Student: The target is peptide methionine sulfoxide reductase from Pseudomonadota.

Target sequence: MRSTCENVDGNGDFETALDALPSGYSEGVYQGRRYGVSVRRSDDGRRNSLFARELAGADIVSFNMYRLGSGNTSLKPCEMSTEKVIDFVRGFRLLGRKSS

Starting minibinder sequence: SRVEREIRKMLAIVVYILSEVSDKRIKAARVAIKFILNMYPEDMSKDEIKKMKRLLRDITNILKEPKDDKKLEMIEEVKRIINQ

A model of the two together, with the target as the first chain:
Amino acid sequence: MRSTCENVDGNGDFETALDALPSGYSEGVYQGRRYGVSVRRSDDGRRNSLFARELAGADIVSFNMYRLGSGNTSLKPCEMSTEKVIDFVRGFRLLGRKSS
Amino acid sequence: SRVEREIRKMLAIVVYILSEVSDKRIKAARVAIKFILNMYPEDMSKDEIKKMKRLLRDITNILKEPKDDKKLEMIEEVKRIINQ
Repeated sequence: MRSTCENVDGNGDFETALDALPSGYSEGVYQGRRYGVSVRRSDDGRRNSLFARELAGADIVSFNMYRLGSGNTSLKPCEMSTEKVIDFVRGFRLLGRKSS
Repeated sequence: SRVEREIRKMLAIVVYILSEVSDKRIKAARVAIKFILNMYPEDMSKDEIKKMKRLLRDITNILKEPKDDKKLEMIEEVKRIINQ
């Protein structure tokens, strides 16, 4: 498992879950609530960006993940905790797909 | 033009978020504008980047404004700029 800045539990699980999300807009469920999620990946693969919003409420998730030259990654939440973005990505399920 | 469509969808989300006034929603709108600037920096013209940075500053000022009547007025101006 490659190390990140704050790698503790489940960091490999987070990166795997993030990589499994389709680029562009998708919809799904997190903690029983519907979310719309936009994922953009840079052409060179160095930056993975996610923005999500609760469709019937006001919750949001936003972060960038950067791949560093050393092979390490850096997770940068936007005005929210690292725990929040990790929990979202690990728990979000796309509509029309079964959990795997 | 695909990127233009995606940016327009994100800006429509900002307008929707600001349909109800609260600090939580104003902060969410700010996060959405920051996301546009971070996600599409090479896909926007200088004028579009300037517009996004203006929106970001204006939204930040709304959070600083203590009077609700002035907040509402400032939010309507943000919506007007988005819809130009």

Tutor: All structures and binding outcomes here are computed predictions, not measurements.

Student: The first design is P41→A, in the binder's helix 2, where proline just grazes the target's R47. What happens?

Tutor: Predicted affinity is essentially unchanged. Alanine makes no lasting target contact, so the proline's touch probably matters little. The starting sequence remains the template, the best design so far, on which each change is made.

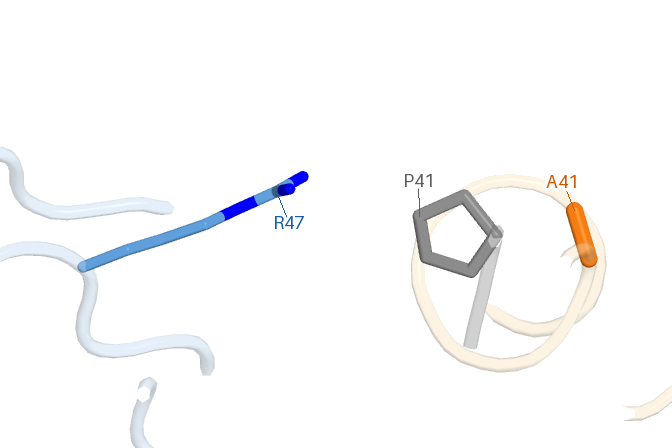
P41→A beside target R47, with the old side chain gray, the new one orange and target residues blue. Only one of the repeated predictions is pictured each time, with dashes for its possible hydrogen bonds; the text counts only contacts that most of the models share.

Student: What about I13→G in helix 1? The isoleucine rests against the target's R53.

Tutor: It is predicted to bind much more tightly and becomes the template. Glycine hardly reaches R53, but binder Y16 now lies against target A56 and G57 and hydrogen-bonds to the A56 backbone. Binder N38 loses its backbone hydrogen bond to target R47. Removing bulk may let helix 1 settle closer.

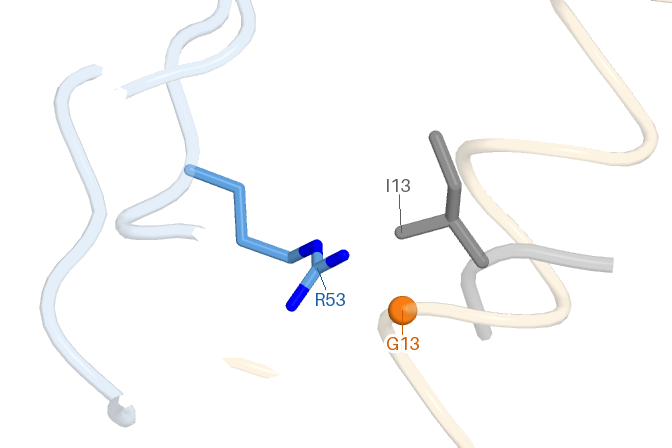
I13→G beside target R53.

Student: And G13→Q, replacing that glycine at the edge of target R53?

Tutor: Predicted affinity decreases, so glycine stays. Glutamine presses against R53 and hydrogen-bonds to it, and binder N38 regains its bond, but binder Y16 loses its hold on target A56 and G57. A long side chain here seems to prop the helix away from that loop.

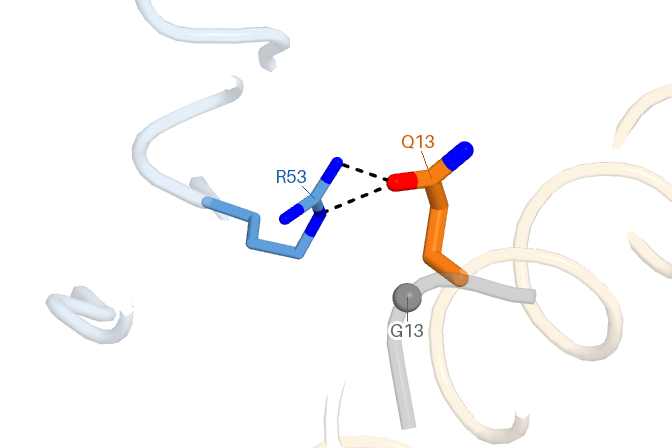
G13→Q with target R53.

Student: Binder Y16, in helix 1, contacts target A56 and G57 and bonds to the A56 backbone. What does Y16→Q do?

Tutor: Predicted binding is about the same, and the template keeps tyrosine. Glutamine trades the loop contacts for a hydrogen bond to target R53, which may compensate.

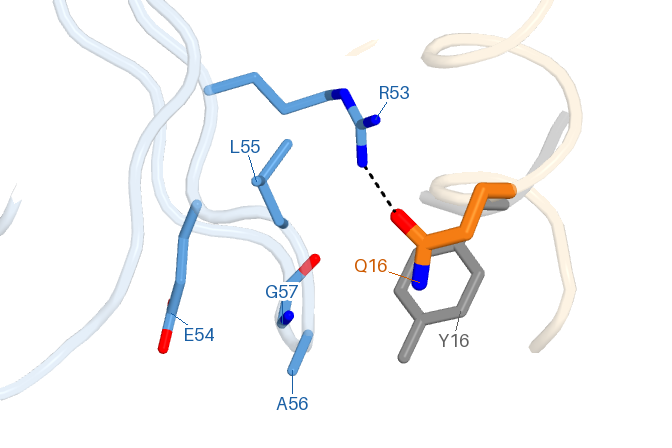
Y16→Q with target R53 through G57.

Student: Next is G13→E + R30→E. Binder G13 skims target R53, while R30, in helix 2, forms a salt bridge with target E79.

Tutor: The pair is predicted to impair binding severely and is dropped. No reliable bound arrangement emerges, so the new contacts are unknown. Glutamate could crowd position 13 or repel E79 from position 30, but the effects cannot be separated.

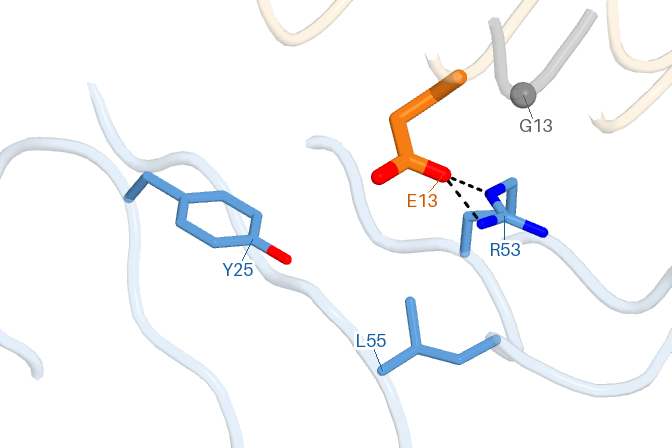
G13→E with target Y25, R53 and L55.

Student: How does V31→M fare? This helix 2 valine nestles among target F51, I60, C78 and E79.

Tutor: It is predicted to bind more weakly, so valine stays. Methionine keeps I60 and reaches target M80 but loses the others, while binder E6 gains a hydrogen bond to the backbone of target Y25. The compact, branched valine probably fits this spot better.

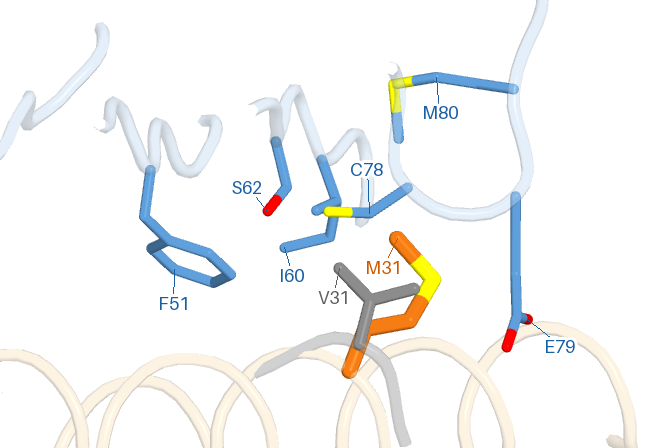
V31→M among target F51, I60, C78, E79 and M80.

Student: What of R2→E + R30→N? Binder R2, in helix 1, has no stable target contact, and R30 pairs with target E79.

Tutor: Predicted affinity decreases, and the template stands. Neither new residue holds on to the target, and binder V31 loses contact with target C78. The missing salt bridge is a plausible cause, though the charge reversal at position 2 may contribute.

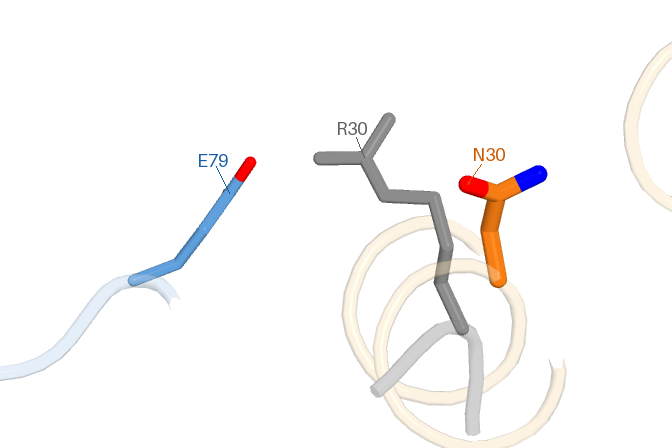
R30→N beside target E79.

Student: Now R25→M + A28→T, both in helix 2. R25 leans on target A58, and A28 on target I60.

Tutor: This design is predicted to bind far more weakly and is set aside. It has no trustworthy placement on the target. Threonine might crowd I60, or the arginine might be needed; this pair alone cannot say.

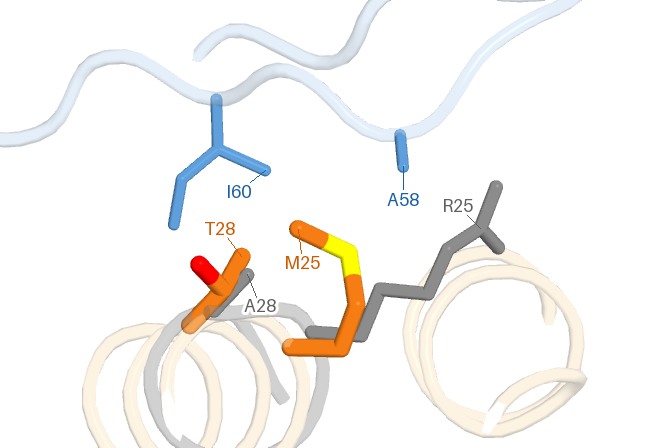
R25→M + A28→T with target A58 and I60.

Student: And R25→M alone, at that same contact with target A58?

Tutor: Predicted affinity again decreases sharply, so arginine stays. This change suffices for a large loss, leaving the threonine's effect unknown. Methionine still touches A58, so the contacts do not explain the result; arginine's charge may matter.

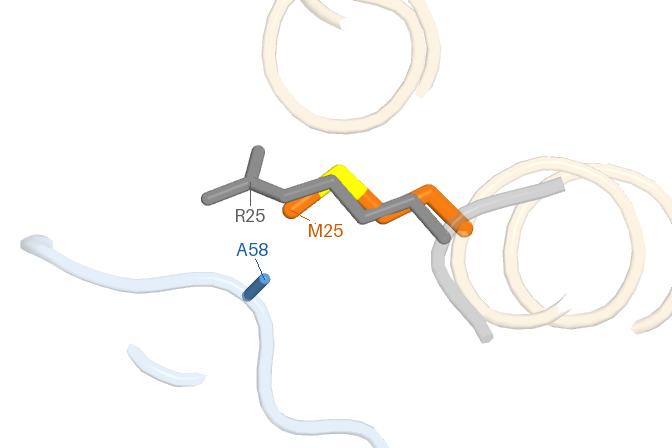
R25→M beside target A58.

Student: In helix 1, K9 lies against target Y25 and M10 against target F51. What comes of K9→R + M10→L?

Tutor: Together they are predicted to improve binding, and both enter the template. Each keeps its partner. Arginine's flat end may suit the tyrosine ring, and the less flexible leucine may sit well on phenylalanine, but neither can be credited alone.

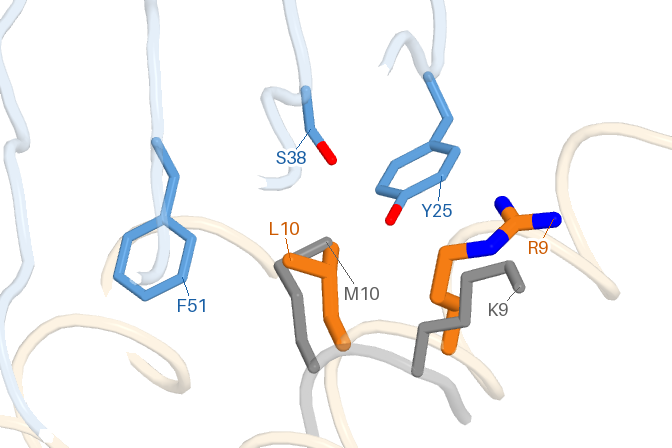
K9→R + M10→L with target Y25, S38 and F51.

Student: What does R25→A do, shortening the binder side chain that meets target A58?

Tutor: It is predicted to impair binding greatly and is not kept. Alanine has no persistent target contact. Since methionine also fares badly while keeping the contact, arginine probably supplies something beyond packing, perhaps a favorable charge.

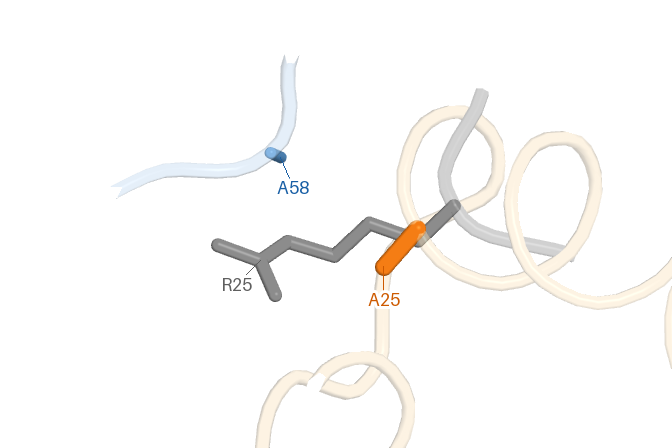
R25→A beside target A58.

Student: Binder K34, in helix 2, also forms a salt bridge with target E79. How about K34→L?

Tutor: The design is predicted to bind more weakly, so lysine remains. Leucine only brushes E79 and cannot pair with its charge, which likely accounts for the loss.

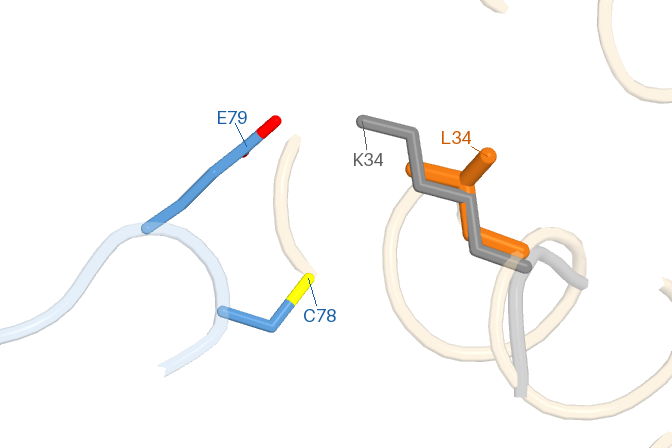
K34→L with target C78 and E79.

Student: And I17→L, in helix 1, where isoleucine sits against target R53?

Tutor: Predicted affinity increases, making this the template. Leucine touches both R53 and target A58. Binder Y16 also gains contact with R53 and hydrogen bonds to the backbones of target L55 and G57. Moving the side chain's branch point outward seems to seat the helix better against this loop.

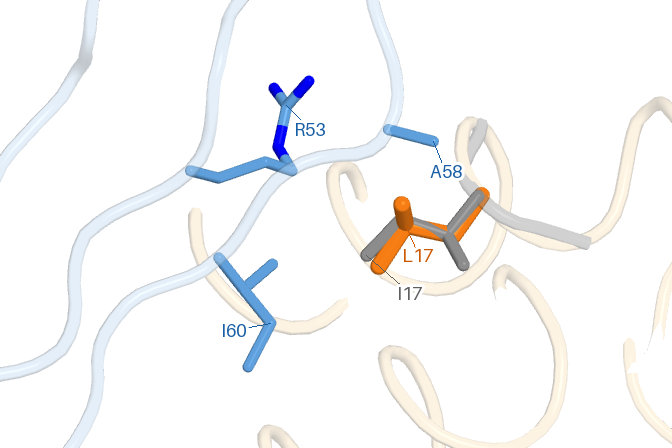
I17→L with target R53, A58 and I60.

Student: What happens with K24→Y? This helix 2 lysine touches target A58.

Tutor: Predicted affinity holds about level, and the template keeps lysine. Tyrosine retains A58 and hydrogen-bonds to target D59, but binder Y16 loses its contact with target R53 and its bond to target L55. The gain and losses may cancel.

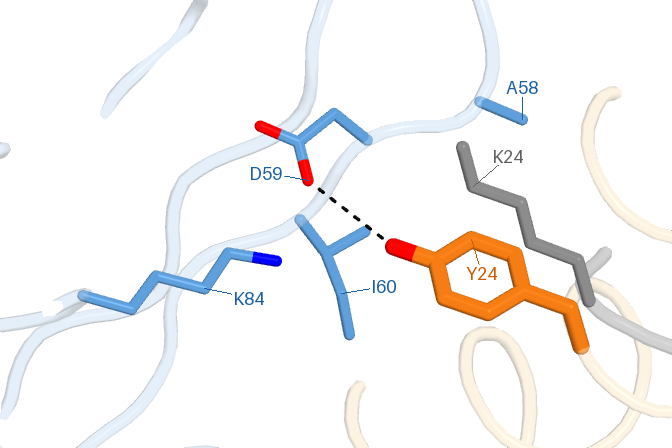
K24→Y with target A58, D59, I60 and K84.

Student: Next is G13→I + M39→L. Binder G13 scarcely meets target R53, while M39, in helix 2, lies across target R40, R47 and S49.

Tutor: Predicted affinity decreases steeply, and neither change is kept. Isoleucine contacts target F51 and R53, while binder Y16 and L17 both lose R53, and Y16 loses its bond to target L55. Leucine at 39 keeps R40 and S49, and binder K34 gains target C78. Crowding at 13 would fit the earlier designs, though M39→L may share the blame.

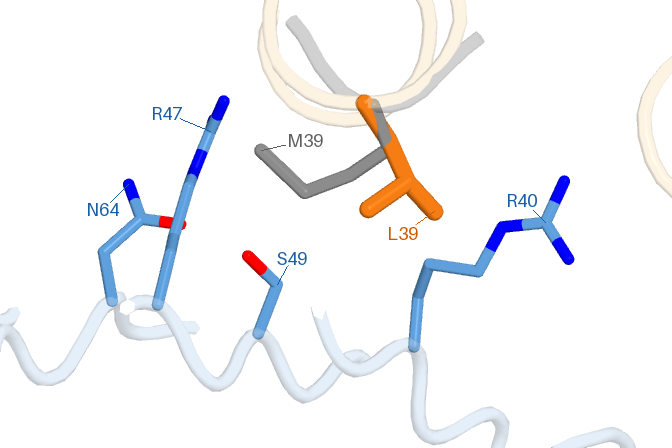
M39→L with target R40, R47, S49 and N64.

Student: What about M39→A by itself, replacing the same methionine across target R40, R47 and S49?

Tutor: It is predicted to bind more tightly and becomes the template. Alanine rests against R40, with a backbone hydrogen bond to it, and gives up the other contacts. A small side chain may let the backbone approach this polar patch.

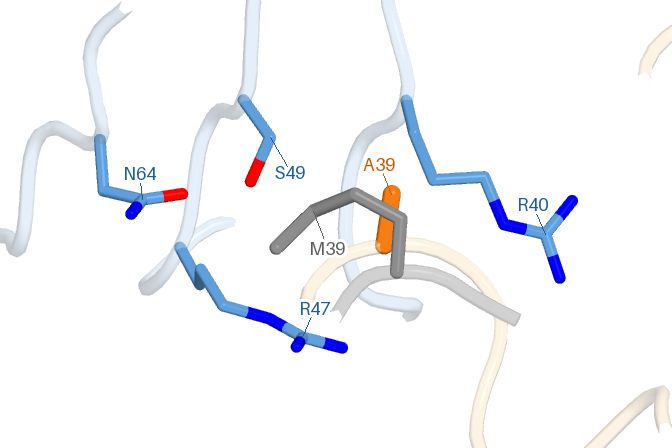
M39→A with target R40, R47, S49 and N64.

Student: And G13→A + K46→E? Binder G13 is just within reach of target R53, and K46, in helix 3, has no regular target contact.

Tutor: Predicted binding barely differs, so the template stands. Alanine settles against R53 while binder L17 loses that contact, and E46 still does not engage the target. A methyl group at 13 appears tolerable, although the changes could offset each other.

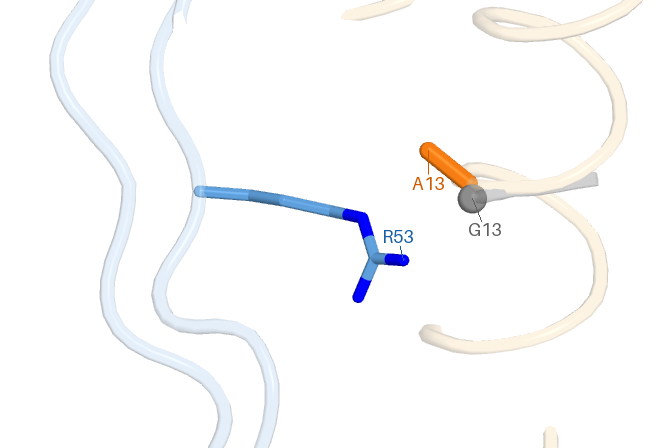
G13→A beside target R53.

Student: Which design ranks best overall?

Tutor: The one carrying K9→R + M10→L + I13→G + I17→L + M39→A. It is predicted to bind far more tightly than the start, with a confidently modelled interface.

Its sequence: SRVEREIRRLLAGVVYLLSEVSDKRIKAARVAIKFILNAYPEDMSKDEIKKMKRLLRDITNILKEPKDDKKLEMIEEVKRIINQ

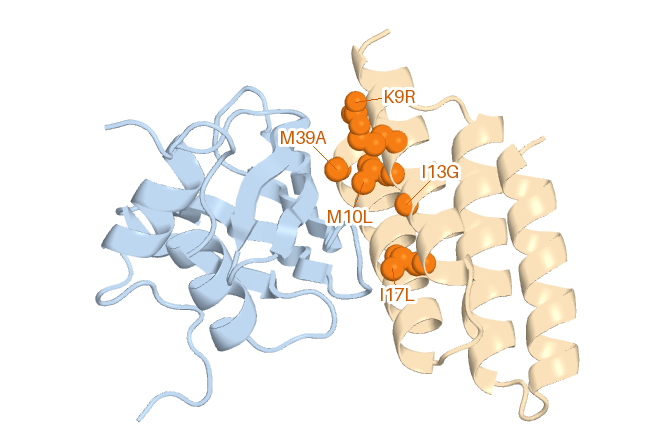
The final complex, with the target pale blue, the binder pale orange and side chains that differ from the start as orange spheres.

Student: So what does this target want from a binder?

Tutor: The predictions favor nonpolar side chains over the target's strands: binder L10, V31, A32 and F35 around target F51, and binder A28 and V31 against target I60. In helix 1, they favor very little bulk at 13, with L17 and Y16 meeting target R53 and the neighboring loop, though glutamine serves about as well at 16. Binder R9, against target Y25, is favored in combination with L10.

Around that core, they favor complementary charges, with binder R30 and K34 facing target E79 and binder D43 facing target R40. Binder A39 and Y40 also rest on that arginine, and alanine is preferred to methionine at 39. Beside target A58, arginine is strongly preferred at binder position 25.

The predictions argue against bulk at 13, methionine at 31, methionine or alanine at 25, and giving up the positive charge at 34 or, less certainly, at 30.